Design review of a minibinder against TusE

The target is bacterial tRNA 2-thiouridine synthesizing protein E (TusE), a sulfur carrier in tRNA modification. The binder is a helical protein of 81 residues.

Target sequence: MPIIEYGSLKINVDDEGYLVNFDDWNEQVACALAEREGIEELTKERIDILKFVRDYYKKYNYFPILNAVCRNVHQPKNCVNEQFMDPLTAWKLAGLPKPDEDVINIIEYGQTPT

Starting binder: NEREREREREREFLRFLLFLMAQKIKAGTITASEWRSLHLIFSYHLDYSDDPLLDEILEIFERLHEAAYELIQRRRRRRRQ

Co-folded model of the target and the binder:
């Protein structure tokens, strides 16, 4: 199981880059994950998205609708793609578990659900 | 034009689903599977359309979706006890 080292911080991720221990997440962990994914700076706009997504997941044990995120953090439509280029990257940086295939098919490929 | 007619049909479809969702919440019959399926359907339409009139549908959906979730969780808690 890979370990990301960020200064003295050691972070357990799986082979696909998802945080293993959900509750280990904080802004420092997010920065370490961001470096791995090629996101150079976690701006306030990016942190606001990640915190909202984590709070949503804690409540519903599921992933939010992307434009609902943007409305709730007061950012323009499509903010997740613009801030992270890809919604799965945002989920990884938020320390969420890998979504199921139905969610991935929608957020990455725009496929209709069954 | 044709694009506007397609947007109108999409809005009508989603409003119909909101009505069915509200009916199932009122009747207490909405299931966790239906909750997830409705989430996926609305996610597809709300995240991939450029229609600004869908923002209103999103607001209504969020309220109904939360109400459905709370109902489902209360039923689960009662069954465990």
């Amino acid at each position: 199981m890979p370990i990301i080292e960020y200064g003295s911080l050691k972070i357990n991720v799986d082979d696909e880059g998802y945080l293993v221990n959900f509750d280990d997440w904080n802004e420092q962990v997010a920065c370490a994950l961001a470096e791995r994914e090629g996101i150079e700076e976690l701006t306030k706009e990016r942190i606001d998205i990640l915190k909202f997504v984590r709070d949503y997941y804690k409540k519903y044990n599921y992933f939010p609708i992307l434009n609902a995120v943007c409305r709730n953090v007061h950012q323009p439509k499509n903010c997740v793609n613009e801030q992270f280029m890809d919604p799965l990257t945002a989920w990884k940086l938020a320390g969420l578990p890998k979504p199921d295939e139905d969610v991935i098919n929608i957020i990455e490929y725009g496929q209709t659900p069954t | 034009n044709e694009r506007e007619r397609e947007r109108e049909r999409e809005r009508e479809f989603l409003r119909f689903l909101l009505f069915l969702m509200a009916q199932k919440i009122k009747a207490g019959t909405i299931t966790a599977s239906e909750w997830r399926s409705l989430h996926l359907i609305f996610s597809y339409h709300l995240d991939y359309s450029d229609d600004p009139l869908l923002d209103e549908i999103l607001e209504i959906f969020e309220r109904l979706h939360e109400a459905a979730y709370e109902l489902i969780q209360r039923r689960r808690r009662r069954r465990r006890q």

The site spans the target's helical residues K59, Y60, L66, N67, A68, R71 and N72, its loop residues Y62, F63, I65 and K77, and a stretch near its C terminus that includes I106 and I107. The binder meets it with helices 2 and 3 and the loop between them. All structures and outcomes here are computed, and none is measured. Every mutation is in the binder, and each variant is built on and compared with the current lead, initially the starting design.

The first variant combines D47L and L58H, and the predicted verdict is a severely impaired binder. Binder D47 hydrogen-bonds to the backbone of target L66 and N67, which a leucine side chain cannot do. Histidine at 58 stays beside target A68 but loses the hydrophobic contact with target I65. Either change could be responsible.

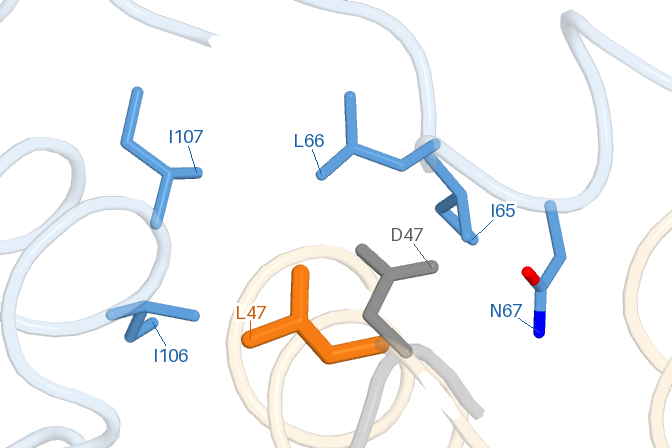
D47L near target I65, L66, N67, I106 and I107, with the old side chain in gray, the new one in orange and target residues in blue. Dashes in these pictures mark polar contacts in a single prediction; the text counts only contacts that most of the models share.

Checked in silico, E59D looks like a wash. The glutamate only grazes target R71, whereas the shorter aspartate forms a salt bridge with it. The bridge brings no evident benefit, and the lead keeps E59.

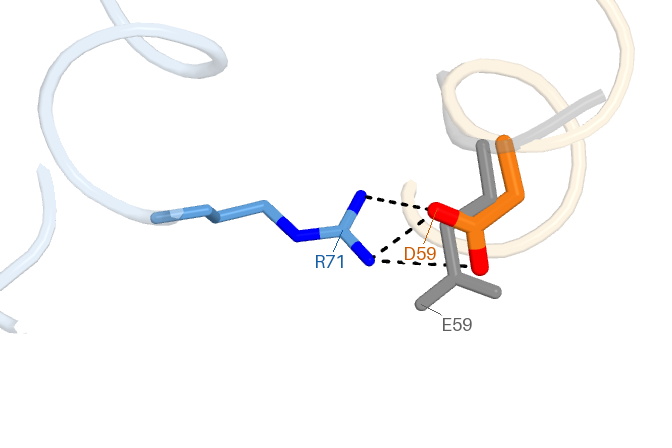
E59D beside target R71.

According to the prediction, D55Y binds about as well as the current lead. A salt bridge to target K77 gives way to glancing contact with that lysine and target N67. The bridge therefore seems dispensable, though D55 stays.

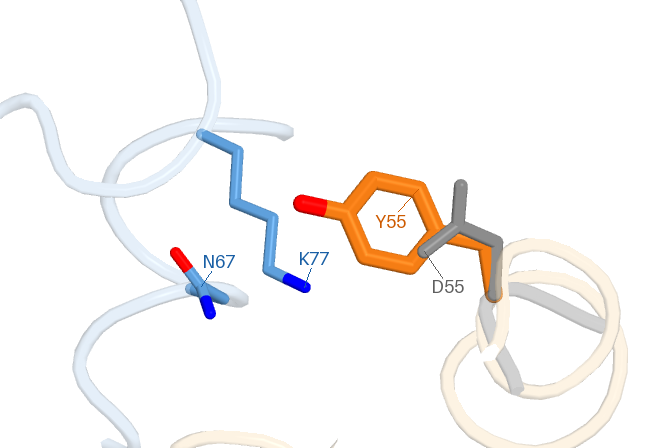
D55Y with target N67 and K77.

E62K yields a binder predicted to grip the target far less firmly. The glutamate forms a salt bridge with target R71 and a hydrogen bond with target N72, while the lysine variant cannot be placed reliably. Repulsion between lysine and arginine is a plausible cause, and the mutation is dropped.

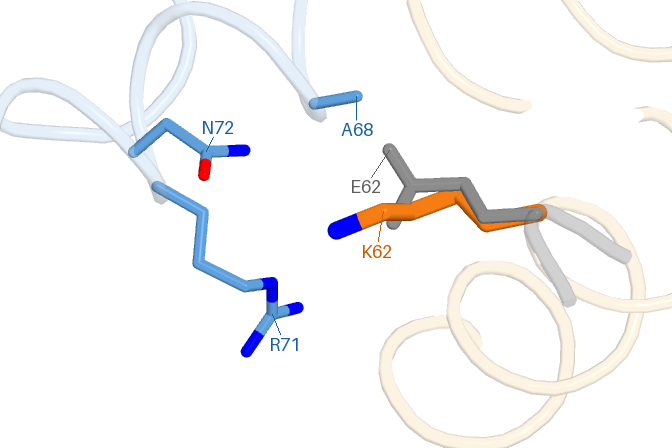
E62K with target A68, R71 and N72.

It would seem that R36Y with D47N leaves predicted affinity higher, and the pair enters the lead. Tyrosine at 36 lies against target Y62, as the arginine did. Asparagine at 47 keeps the hydrogen bond to the backbone of target L66 and adds one to the backbone of target I106. Its amide can donate as well as accept hydrogen bonds, which may suit these backbone partners, but neither mutation is tested alone.

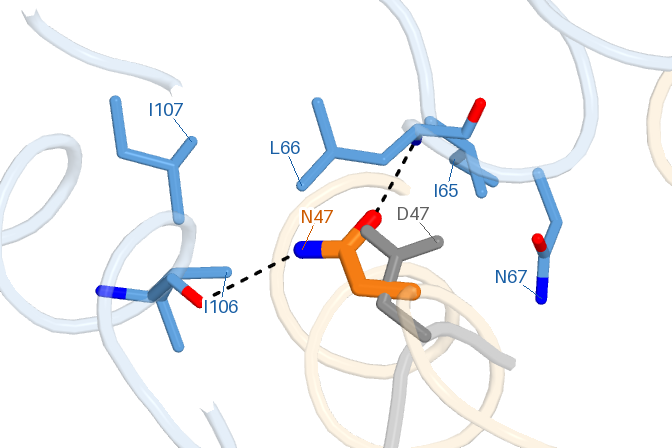
D47N among target I65, L66, N67, I106 and I107.

For S43T with S49K, the computed result is a neutral change, and neither is kept. Residue 43 trades contact with target F63 for target I106. Residue 49 bonds to target N67 through its own backbone, an interaction that survives the new side chain.

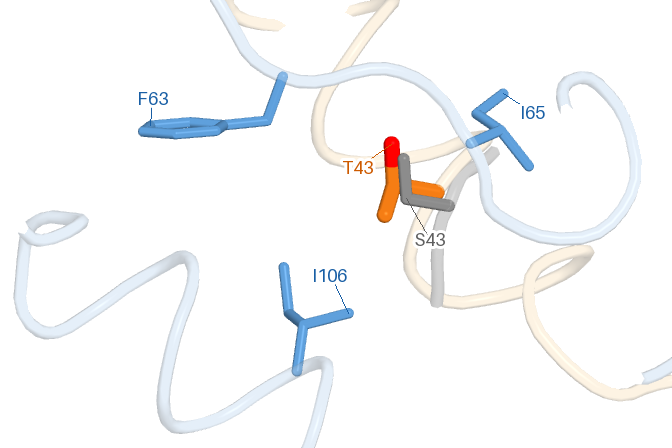
S43T with target F63, I65 and I106.

The predicted verdict on H39R with L58V is an impaired binder. Arginine preserves the histidine's hydrogen bond to target Y56 but loses the one to the backbone of target F63, along with packing against F63 and P64. The smaller valine touches target A68 without reaching target I65 or N67 as leucine does. Both may loosen the fit, and the lead is unchanged.

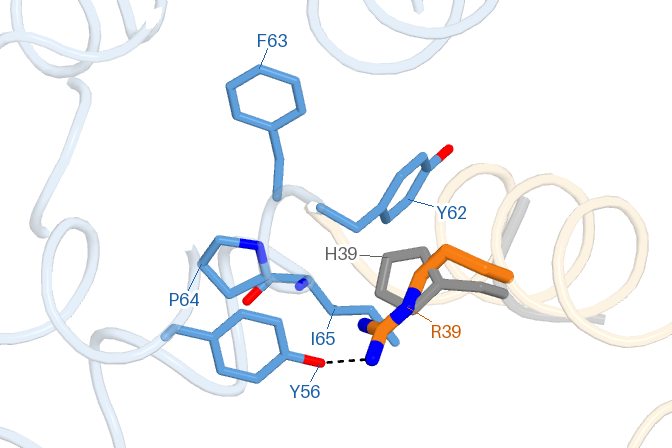
H39R with target Y56, Y62, F63, P64 and I65.

In silico, L58K with E62D looks like a major downgrade and is discarded. The model finds no dependable binding arrangement, so the new contacts are unknown. Lysine puts a charge where leucine meets target I65 and A68, and aspartate shortens the reach toward target R71, but their effects cannot be separated.

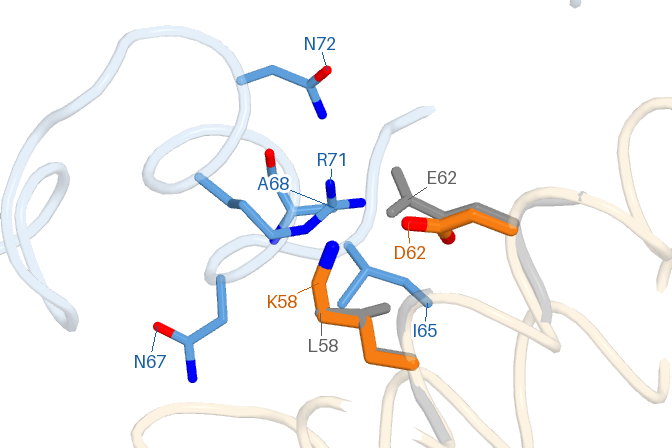
L58K and E62D laid onto the earlier design's pose, with target I65, N67, A68, R71 and N72.

The D51E and E62Q variant is predicted to bind much like the current lead, which stays. Either acid at 51 only brushes target K77. Glutamine at 62 gives up the salt bridge to target R71 and the hydrogen bond to target N72 at no apparent cost. This suggests that E62K suffers more from adding a positive charge than from losing the bridge.

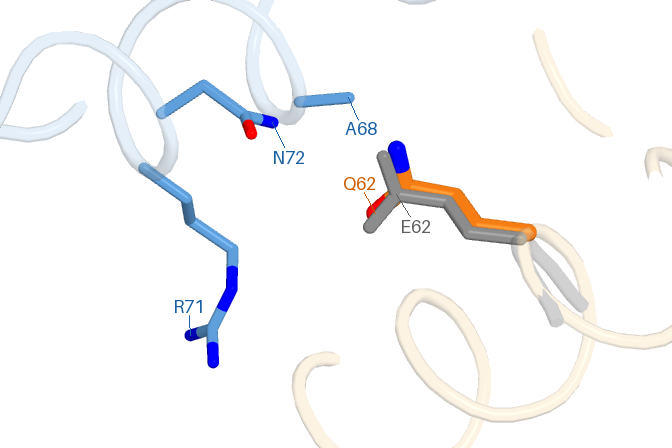
E62Q with target A68, R71 and N72.

I30L yields a binder expected to grip more firmly, and it becomes the current lead. Neither side chain at this loop position makes lasting contact with the target. Elsewhere, binder L40 gains contact with target D102, binder S49 with target K77 and binder H65 with target Y60, while some other packing is lost. The effect may be indirect, and the contacts do not explain it.

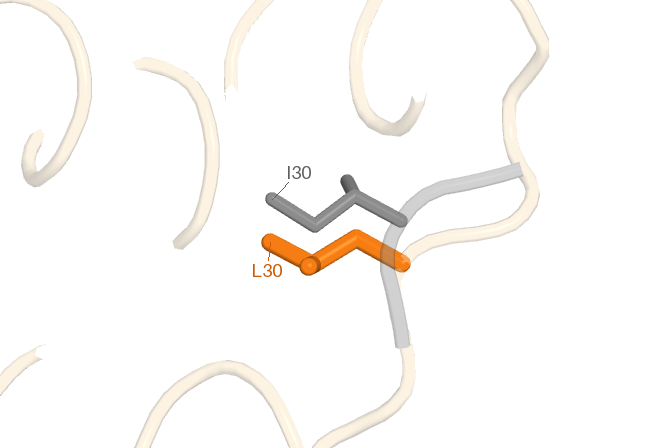
I30L, with no target residue close enough to be drawn.

Y36R with H65F appears to leave predicted affinity where it was, so the pair is not adopted. In the lead, binder Y36 rests against target Y62 and hydrogen-bonds to target D100, whereas arginine hardly reaches Y62. Phenylalanine at 65 retains contact with target Y60 but loses the histidine's contact with target Y62 and its hydrogen bond to target Y56.

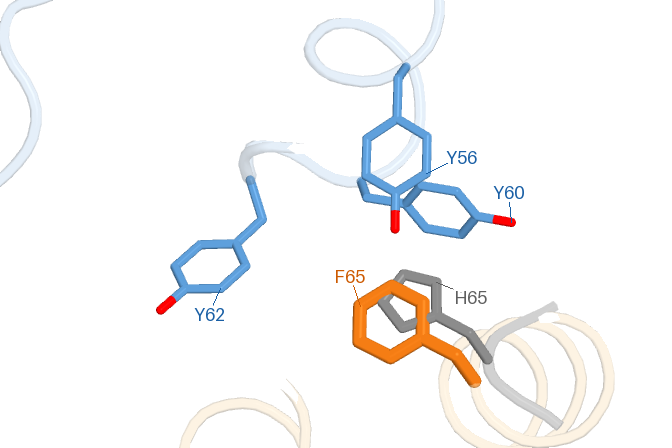
H65F with target Y56, Y60 and Y62.

In summary, H39W with H65I is a predicted setback and is rejected. Tryptophan keeps the hydrogen bond to the backbone of target F63, but leaves target Y56 and Y62 for packing against F63 and V103. Isoleucine at 65 holds only target Y60, and binder E62 loses its salt bridge. The bulkier ring at 39 may fit poorly, though the isoleucine could also contribute.

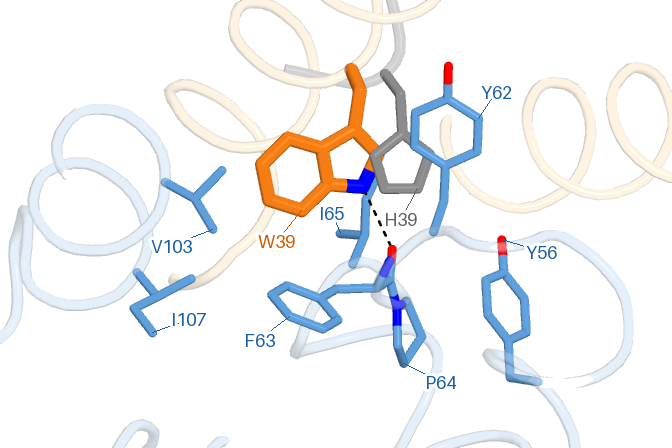
H39W with target Y56, Y62, F63, P64, I65 and V103.

For H65F alone, the computed verdict is an equivalent binder, and the lead keeps histidine. The phenyl ring again contacts only target Y60, so the hydrogen bond to target Y56 seems optional. The result also implies that Y36R has little effect in the earlier pairing.

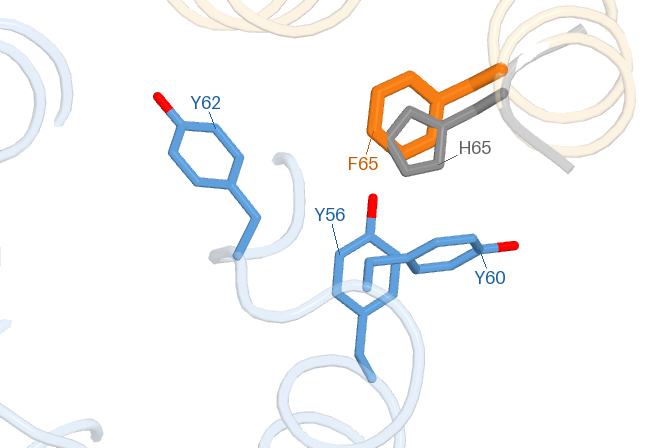
H65F on its own, with target Y56, Y60 and Y62.

Modelling L40T with Y48S shows a large downgrade, and both are dropped. Binder Y48 spreads across target L66, G110 and Q111 and hydrogen-bonds to the backbone of target I107, while serine retains only G110. Threonine at 40 loses target D102 but gains a hydrogen bond to target Y62. Removing the ring gives up much contact surface, a likely cause, although the threonine may share the blame.

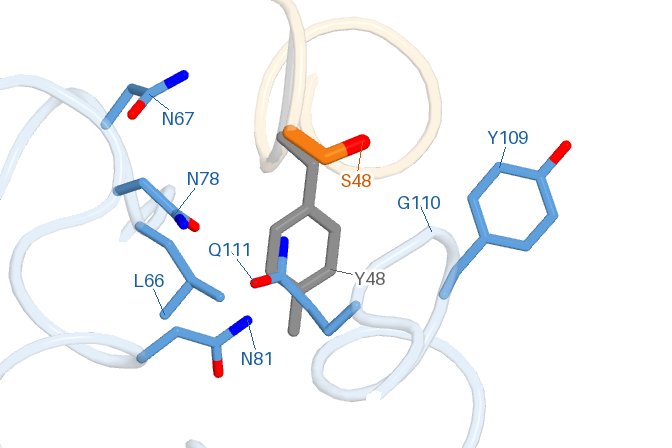
Y48S with target L66, N67, Y109, G110 and Q111.

According to the prediction, E66R with Y69D binds worse than the current lead, which stands. Arginine at 66 forfeits a salt bridge to target K59 and a hydrogen bond to target Y60, and brings like charges near each other. Aspartate at 69 still touches target Y60 but lacks the tyrosine's packing against target K59. Both changes remove contacts with that lysine, which may account for the result.

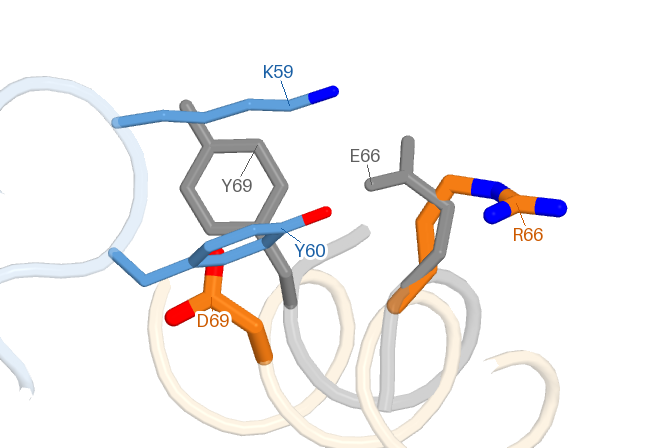
E66R and Y69D with target K59 and Y60.

Y36F yields a binder with a weaker predicted grip and is not kept. The ring still meets target Y62, but the hydroxyl's bond to target D100 disappears, as does a backbone hydrogen bond to Y62. Arginine also lacks these bonds yet seems tolerated, so their loss is an incomplete explanation. The position may prefer a polar tip near the acidic D100.

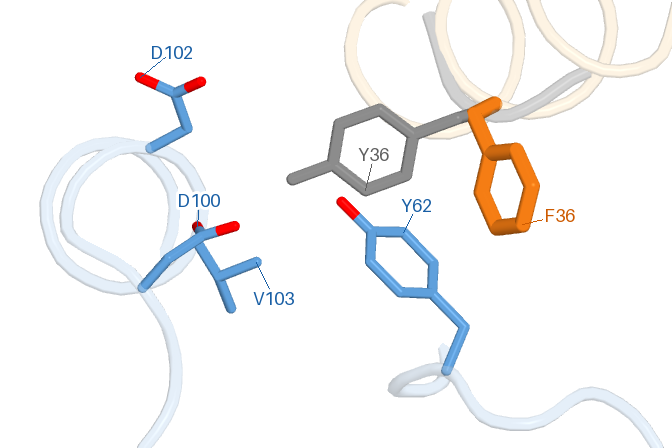
Y36F with target Y62, D100, D102 and V103.

It would seem that Y48R with E66Q leaves predicted affinity far lower, so the lead stays. Glutamine at 66 replaces the salt bridge with a hydrogen bond to target K59 and still bonds to target Y60. Arginine at 48, like serine, keeps only target G110. The shared pattern points toward the tyrosine's importance, although neither variant isolates it.

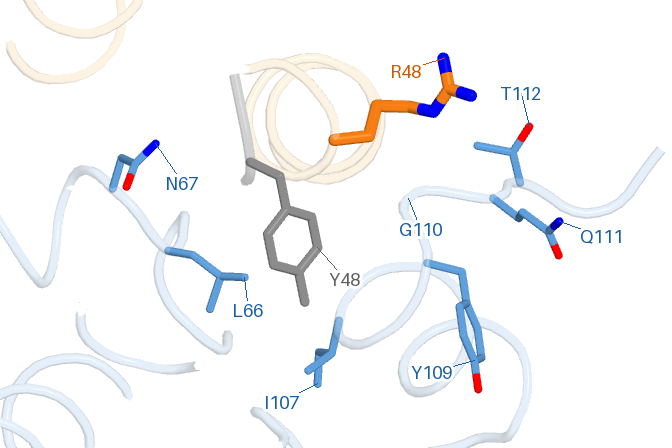
Y48R with target L66, N67, I107, G110 and Q111.

For W35L with H65F, the computed result is an improvement, and both are carried forward. Leucine at 35 keeps contact with target Y62 and relinquishes target Y60, while phenylalanine at 65 now lies against both rings. Since H65F alone is neutral on the same lead, the gain belongs to W35L or to the combination. Removing the bulky tryptophan may let the phenylalanine settle against the two tyrosines.

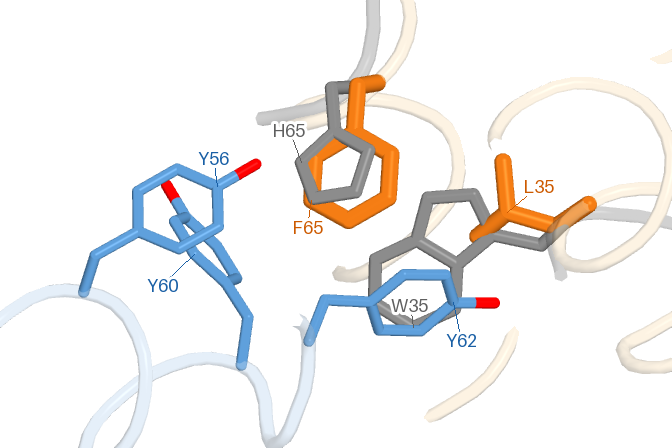
W35L and H65F with target Y56, Y60 and Y62.

This last variant is the best design overall, predicted to bind far better than the start through a confidently modelled interface. It carries I30L, W35L, R36Y, D47N and H65F.

Final binder: NEREREREREREFLRFLLFLMAQKIKAGTLTASELYSLHLIFSYHLNYSDDPLLDEILEIFERLFEAAYELIQRRRRRRRQ

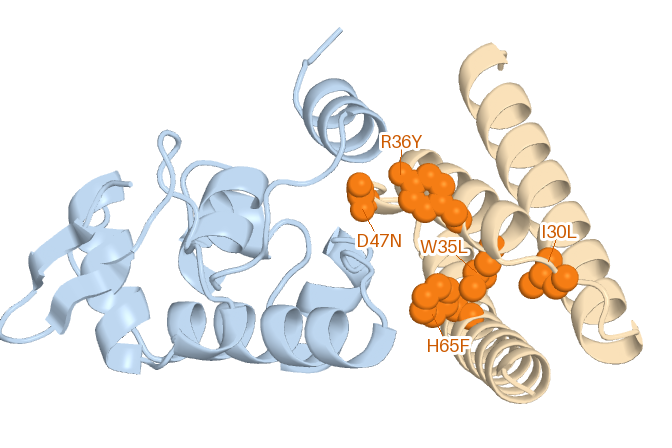
The final complex, with the target in pale blue, the binder in pale orange and side chains that differ from the start as orange spheres.

The predictions favor a binder that covers target Y60 and Y62 with well-fitted nonpolar side chains, here leucine at 35 together with phenylalanine at 65. Alongside them, they favor tyrosine at 36 near target D100 and histidine at 39 against the backbone of target F63. In the middle of the site, they favor a small polar residue at 47, such as asparagine, for the backbone of target L66, tyrosine at 48 across target L66, G110 and Q111, and leucine at 58 against target I65 and A68. Binder E66 and Y69 suit target K59 and Y60, and leucine at 30 helps without touching the target.

The clearest changes to avoid are a positive charge at binder 62, facing target R71, and phenylalanine at 36. Replacing binder H39, Y48 or L58, putting leucine at 47, or changing E66 and Y69 together also looks unfavorable, though that evidence comes from paired mutations. Making or breaking individual salt bridges to target R71 and K77 appears to matter little, so the predictions favor preserving close packing and backbone hydrogen bonds ahead of adding charge pairs.